Biochemist: The target is gluconokinase from Alphaproteobacteria: MRDLVIVMGVAGSGKTTVGAGLAEAAGWPFVEADAFHPDANREKMASGTPLTDEDRAGWISAITAHVAQSDAPRMVLACSALTRFVQARLVRDSGRVCRFVWLDVPADALRARMASRAGHFMPVSLLDSQLAALDVPDSAERINAMRPVSELVQMLQEALPSPDPA

The starting minibinder is: MKWLTIEEQRELLKQFPEFIKAVREFLREEFAGFKLSEEDEKELEKAIDKFIEGTFFLINNLPAGDISLDLFDEIFEPRLDRLKAEFKKQ

Modelled complex:
């Protein structure tokens, strides 16, 4: 079965940059999960209304439908994947073997990387709370993301098994 | 991680007075050039309180790490523009 490499972590961890770099270096398709939020979810976020698990299920369905369009032996997804609900839905519905990669960055370094208004308003204590709630799968490849992106991409290429040719 | 209800998020927000202060000070500067009646000032304070809540919900309800900093700005900026437009007819 083909696989899906899921690059996960909190804001400022470098998920998109590392995921895109990994995909480019080996010629694999790259998927940005953030691009698949339906307009209804974006409207809820803009109004300050919390998303429900049903709203996130619609988001994950859009991602997995896109993934299903490709026959590539490996695809790379940048996604927060912070909860068991999101992780379980990706595993259940992607049609691929899911390989989680966790980009580990300390809260103070994450906040320092946030140059947007989010970083201006984000309390370190709230970010610490989000990190403490992160439910990383035991099988996830843990990567110290304080290193340059090129080094992280090389480390991942060496650590990840070759895609299943069959 | 469990996603919080609106009421749970309101209770959580009370634990972050520095967040409340940061957003309020930012908005105070954004409205510094507005000429508002005393009545409009009172309405603005109510709207600021609601805006602080919505900003907290946005930060707290976005999937951390996969909400790009650009996406946060794409959502936040129209909210700010609408708030300013409500009081700009002065």
């Amino acid at each position: 079965m083909r696989d899906l490499v899921i690059v996960m972590g909190v804001a400022g961890s470098g998920k998109t940059t590392v995921g895109a770099g990994l995909a480019e270096a080996a010629g694999w398709p790259f998927v940005e999960a953030d691009a698949f939020h339906p307009d209804a979810n974006r409207e809820k976020m803009a109004s300050g209304t919390p998303l429900t698990d049903e709203d996130r299920a619609g988001w994950i369905s859009a991602i997995t439908a896109h993934v299903a369009q490709s026959d590539a032996p490996r695809m790379v997804l940048a996604c927060s994947a912070l909860t068991r609900f999101v992780q379980a839905r990706l595993v259940r519905d992607s049609g691929r073997v899911c390989r989680f990669v966790w980009l580990d960055v300390p809260a103070d370094a994450l906040r320092a990387r946030m140059a947007s208004r989010a970083g201006h308003f984000m309390p370190v204590s709230l970010l610490d709370s989000q990190l403490a709630a992160l439910d990383v799968p035991d099988s996830a490849e843990r990567i110290n993301a304080m290193r340059p992106v090129s080094e992280l991409v090389q480390m991942l290429q060496e650590a990840l098994p070759s895609p299943d040719p069959a | 991680m469990k996603w919080l209800t609106i009421e749970e998020q309101r209770e959580l927000l009370k634990q972050f007075p520095e967040f409340i202060k940061a957003v309020r000070e930012f908005l105070r500067e954004e409205f510094a050039g507005f000429k508002l009646s005393e009545e409009d000032e009172k309405e603005l304070e109510k709207a600021i309180d609601k805006f602080i809540e919505g900003t907290f919900f946005l930060i707290n309800n976005l999937p951390a790490g996969d909400i790009s900093l650009d996406l946060f700005d794409e959502i936040f900026e129209p909210r700010l523009d609408r708030l300013k437009a409500e009081f700009k007819k002065q």

Structural biologist: The structures, and every verdict on whether binding rises, falls or holds, are computed rather than measured.

Biochemist: The first trial is T55Y. Where does it stand relative to the starting design?

Structural biologist: Behind it, by prediction. A small threonine in the binder's third helix becomes a bulky tyrosine, but neither version has a reliable placement on the target, so contacts cannot explain the drop.

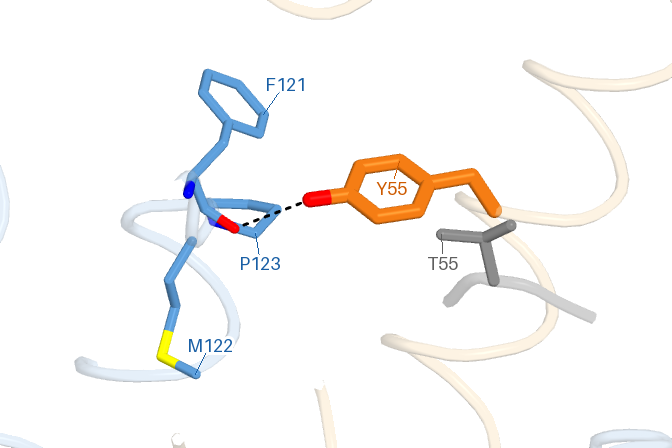
T55Y near target Phe121, Met122 and Pro123, with the old side chain gray, the new one orange and target residues blue. The close-ups each come from a single predicted structure, whose polar contacts are dashed; some don't hold up in repeat predictions, and the text doesn't count them.

Biochemist: Can I order I59F+N61A without worrying about losing binding?

Structural biologist: Predicted binding holds about steady. The third helix gains an aromatic ring and loses a polar amide, yet its position on the target stays uncertain. The start remains the incumbent, our best design so far.

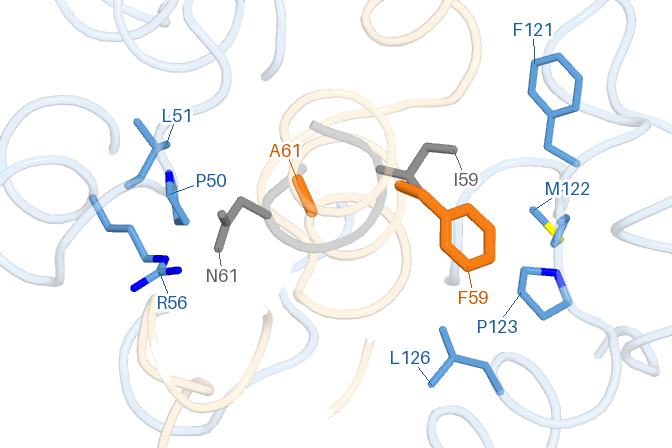
I59F+N61A with target Pro50, Leu51, Arg56, Phe121, Met122, Pro123 and Leu126.

Biochemist: Would swapping the incumbent for L71F improve our hit?

Structural biologist: No, it is a predicted setback. Leucine in the binder's fourth helix becomes a larger, flatter hydrophobe, with no trustworthy binding geometry to show why that hurts.

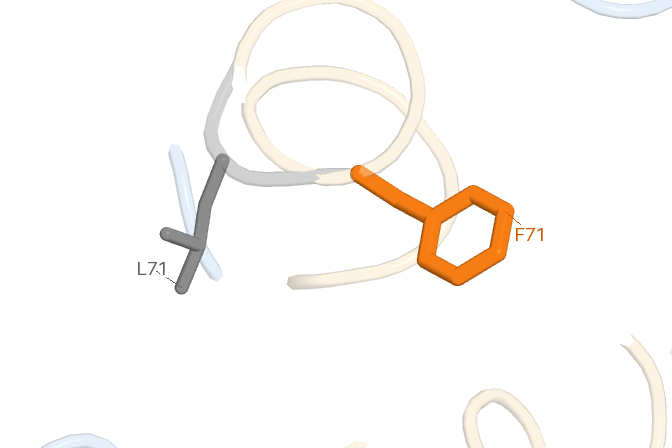
L71F, with the old binder laid onto the new pose and no target residue close enough to draw.

Biochemist: How does F16V+L69W+L71R compare with the incumbent?

Structural biologist: It is computed to fall behind. A binder loop loses a ring, while the fourth helix trades leucines for tryptophan and a positive charge. The docking is unresolved, and I cannot blame any one substitution.

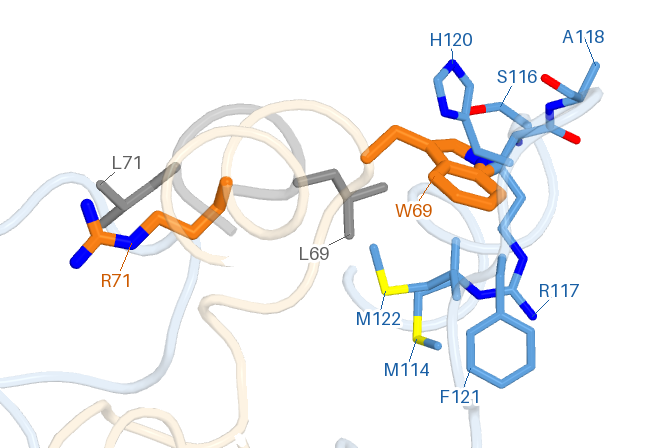
L69W+L71R, with the old binder laid onto the new pose, near target Met114, Arg117, Phe121 and Met122.

Biochemist: Is L69R+F76W safe to order, as far as binding goes?

Structural biologist: It is expected to match the incumbent, which stays. These substitutions add charge and a larger ring to the binder's fourth helix, still without a dependable model of the complex.

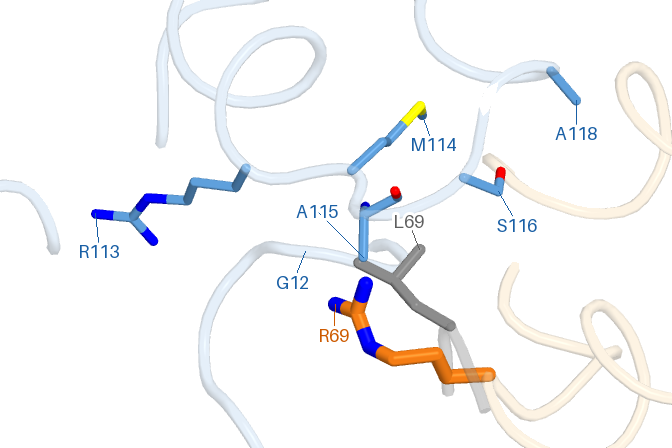
L69R near target Gly12, Arg113, Met114 and Ser116.

Biochemist: Would switching to L4F give us a better binder?

Structural biologist: No, the prediction is a lateral change. This binder loop position stays hydrophobic, and what it touches is unclear in both versions. We keep Leu4.

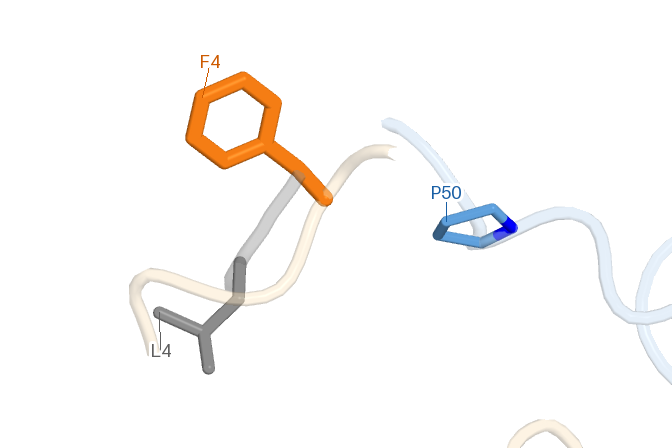
L4F beside target Pro50.

Biochemist: Where does P63L stand against the incumbent?

Structural biologist: Far ahead in predicted binding, and it becomes the incumbent. The binder now has a defined placement, with Leu63 in its third helix nestled against target Met122, Leu126, Leu127 and Gln130. Proline lacks the backbone NH that helices use for hydrogen bonding, so leucine plausibly both steadies the helix and covers this largely hydrophobic patch.

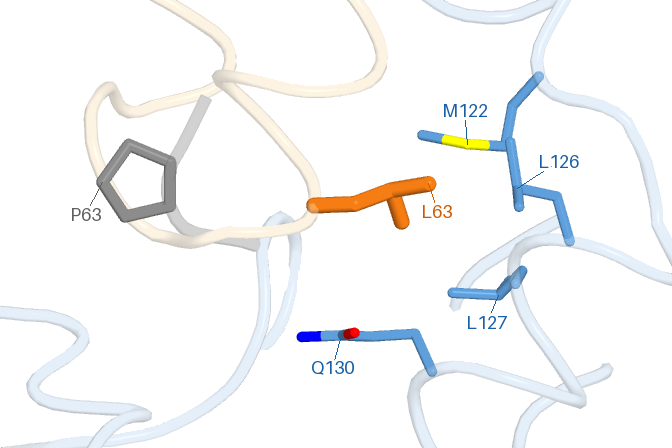
P63L, with the old binder laid onto the new pose, among target Met122, Leu126, Leu127 and Gln130.

Biochemist: Can I order W3Y+I6A on that background without losing binding?

Structural biologist: Yes, binding is predicted to improve, and both are carried forward. In the binder's opening loop, Trp3 rests on target Asp53, whereas Tyr3 lies against target Arg56, Thr83 and Phe85 and hydrogen-bonds to Thr83. In the first helix, Ala6 keeps isoleucine's contact with target Pro50.

Other contacts shift too: binder Met1 reaches target Thr83, and binder Asp66 leaves target Leu51 for Trp59. Tyrosine's ring and hydroxyl may suit this partly polar site, but its effect is not separated from alanine's.

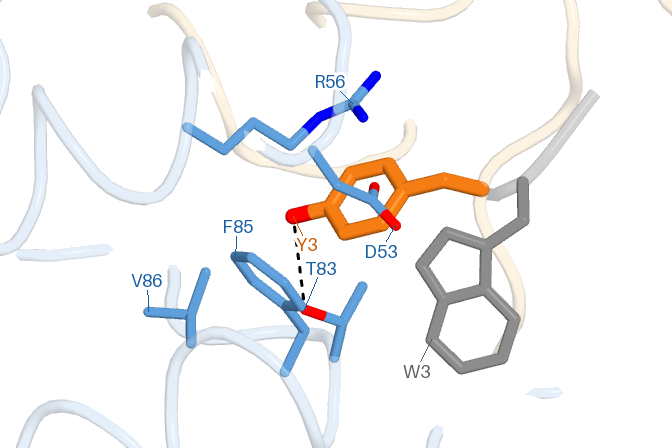
W3Y with target Asp53, Arg56, Thr83, Phe85 and Val86.

Biochemist: Would adopting N61L improve our hit?

Structural biologist: No, it is modelled as a sideways move, so Asn61 stays. This third-helix asparagine only grazes target Met45 and Leu51. Leucine sits more closely against both, but binder Ile75 loses target Ala46, perhaps cancelling the gain.

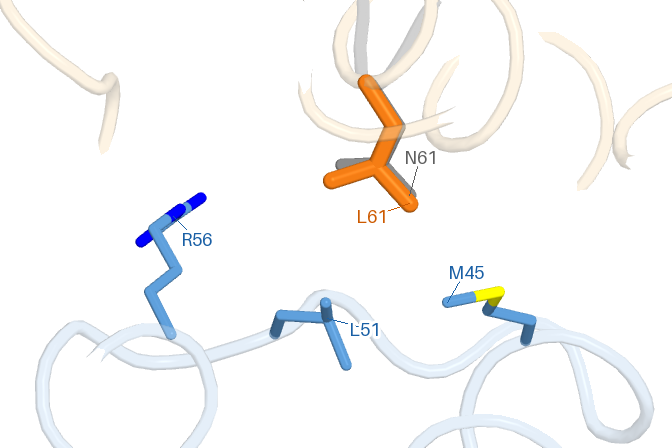
N61L with target Met45, Leu51 and Arg56.

Biochemist: Where does E74W rank beside the incumbent?

Structural biologist: Below it in predicted binding. Glu74, in the binder's fourth helix, forms a salt bridge with target Arg42, which tryptophan merely brushes. Binder Ser68 gains packing against target Asp34, while binder Phe57 loses target Thr49. The likeliest cost is the missing charge pair.

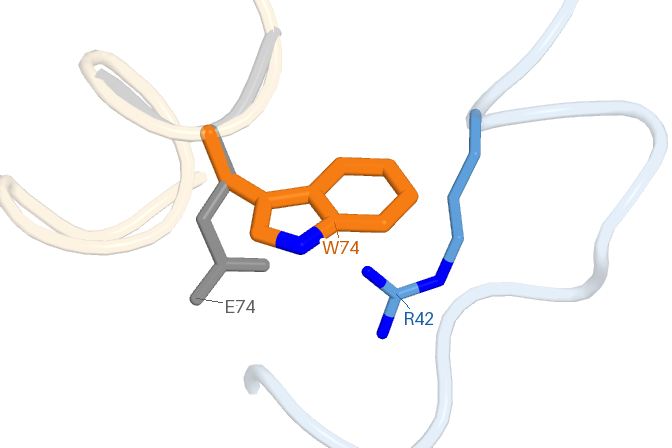
E74W beside target Arg42.

Biochemist: Could I order N61F+A64Q+L71R and count on keeping binding?

Structural biologist: No, binding is expected to drop. In the binder's third helix, Phe61 leans on target Met45 and Pro50, while position 64 stays at the fringe near target Leu82. Binder Arg71 keeps leucine's contact with target Asp34 and adds a salt bridge, but also brings positive charge close to target Arg42.

That repulsion may outweigh the bridge. However, binder Phe57, Leu58 and Leu63 also lose contact with target Thr49, Met45 and Leu127 respectively, and no substitution is isolated.

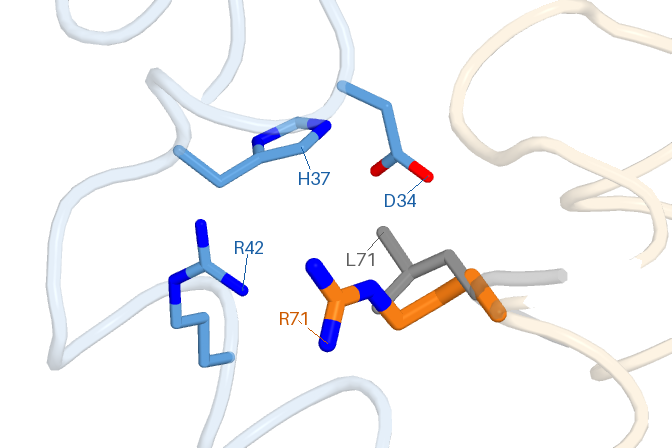
L71R with target Asp34, His37 and Arg42.

Biochemist: Would I59F+E77Y be an upgrade on the incumbent?

Structural biologist: No, it computes as about equal and is not kept. Binder Ile59 touches target Ala118 and Met122, while phenylalanine spreads over Gly119, Phe121, Met122 and Pro123. In the fourth helix, Tyr77 gives up glutamate's salt bridge to target Arg117 and rests on Ala118. Binder Asp70 takes over that bridge, but other packing is lost, including binder Leu63 against target Leu127. The gains and losses seem to balance.

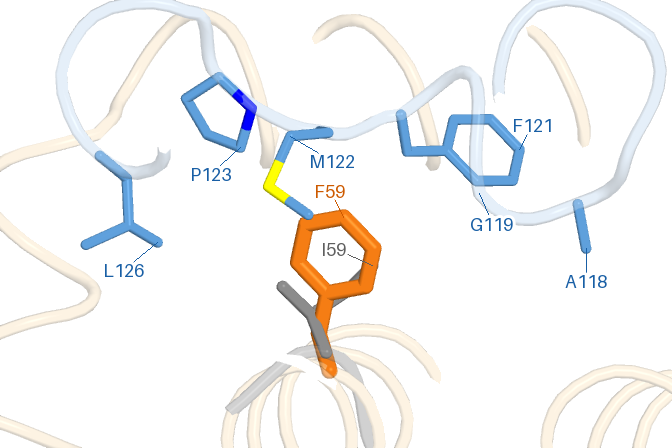
I59F with target Ala118, Gly119, Phe121, Met122, Pro123 and Leu126.

Biochemist: Where does F16H+P78I+R79M stand?

Structural biologist: Ahead, by prediction, and it becomes the incumbent. In a binder loop, His16 retains phenylalanine's contact with target Pro123 but not Leu126. In the fourth helix, Ile78 skims target Ala46, where proline has no consistent contact, and Met79 meets Ala46 as arginine does. Binder Arg82 gains a salt bridge to target Glu43.

Removing a helical proline may help position that arginine, though the credit belongs to the substitutions as a group.

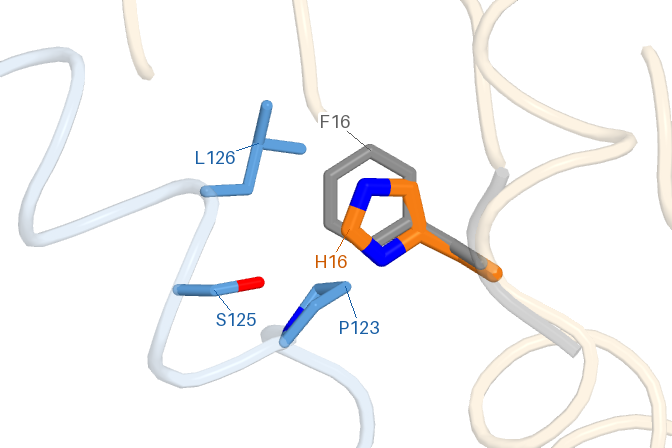
F16H with target Pro123, Ser125 and Leu126.

Biochemist: Can I order Q9M+I20V without sacrificing binding?

Structural biologist: Yes, predicted binding holds, though the incumbent stays. In the binder's first helix, Met9 turns glutamine's glancing contact with target Pro50 into packing, while binder Phe57 loses target Thr49. Position 20, in the second helix, makes no lasting contact either way.

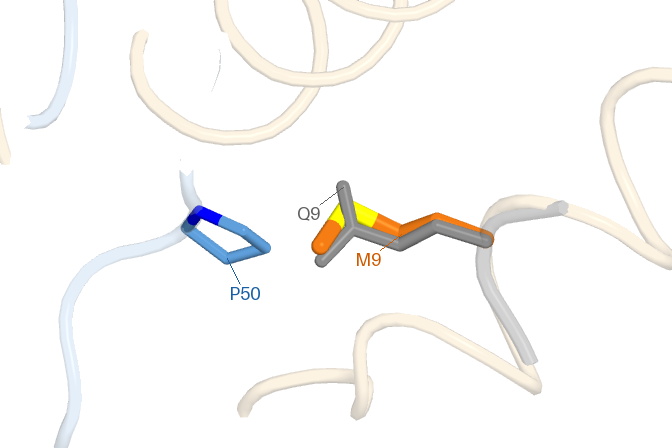
Q9M beside target Pro50.

Biochemist: Would trading the incumbent for L62V+I67Y+R82Y improve our hit?

Structural biologist: No, it is a large predicted setback. In the binder's third helix, the shorter Val62 scarcely reaches target Ala11, which leucine sits against. In the following loop, Tyr67 meets target Met45 as isoleucine does. Binder Tyr82 forfeits the salt bridge to target Glu43 and finds no steady partner.

Contacts also rearrange elsewhere, with binder Asp66 moving from target Trp59 to Leu51. Lost packing and lost charge pairing could both contribute, but this trial cannot separate them.

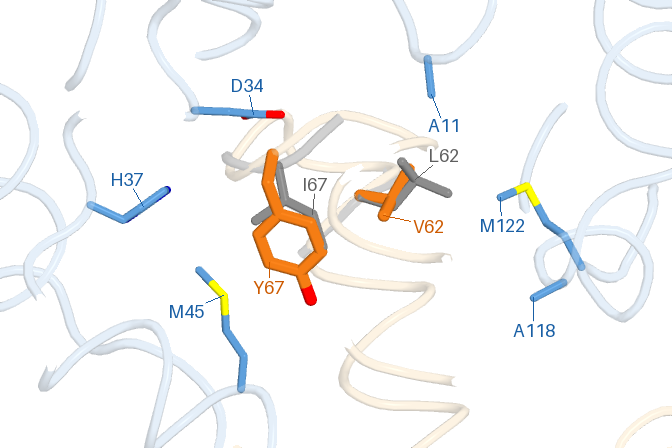
L62V+I67Y with target Ala11, Asp34, His37, Met45, Ala118 and Met122.

Biochemist: Which design ranks highest overall?

Structural biologist: The one carrying W3Y+I6A+F16H+P63L+P78I+R79M, predicted to bind far better than the start, with a confidently modelled interface. Its sequence is: MKYLTAEEQRELLKQHPEFIKAVREFLREEFAGFKLSEEDEKELEKAIDKFIEGTFFLINNLLAGDISLDLFDEIFEIMLDRLKAEFKKQ

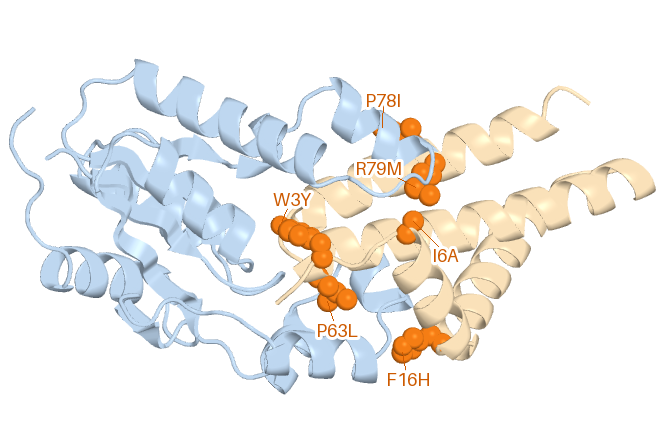
The final complex, with the target pale blue, the binder pale orange and side chains that differ from the start as orange spheres.

Biochemist: What does this target want from a binder?

Structural biologist: Above all, the predictions favor a helix-friendly hydrophobe, leucine, at binder position 63, facing target Met122, Leu126 and Leu127. The modelled interface also uses binder Phe19, Val23, Phe26 and Phe76 around target Phe121, binder Leu58, Ile67 and Ile75 against target Met45, and binder Leu62 against target Ala11, although their individual contributions are untested.

For polar contacts, they favor binder Tyr3 hydrogen-bonding to target Thr83, and complementary charges: binder Glu74 with target Arg42, the best supported pair, and binder Asp66, Glu77 and Arg82 with target Arg56, Arg117 and Glu43 respectively.

They argue against proline at binder position 63 and possibly 78, against phenylalanine and perhaps arginine at 71, and against trading the charge at 74, or possibly 82, for an aromatic ring. Extra packing at binder positions 9, 59 or 61 comes with losses elsewhere and no predicted gain, so judge each new contact alongside what the rest of the interface gives up.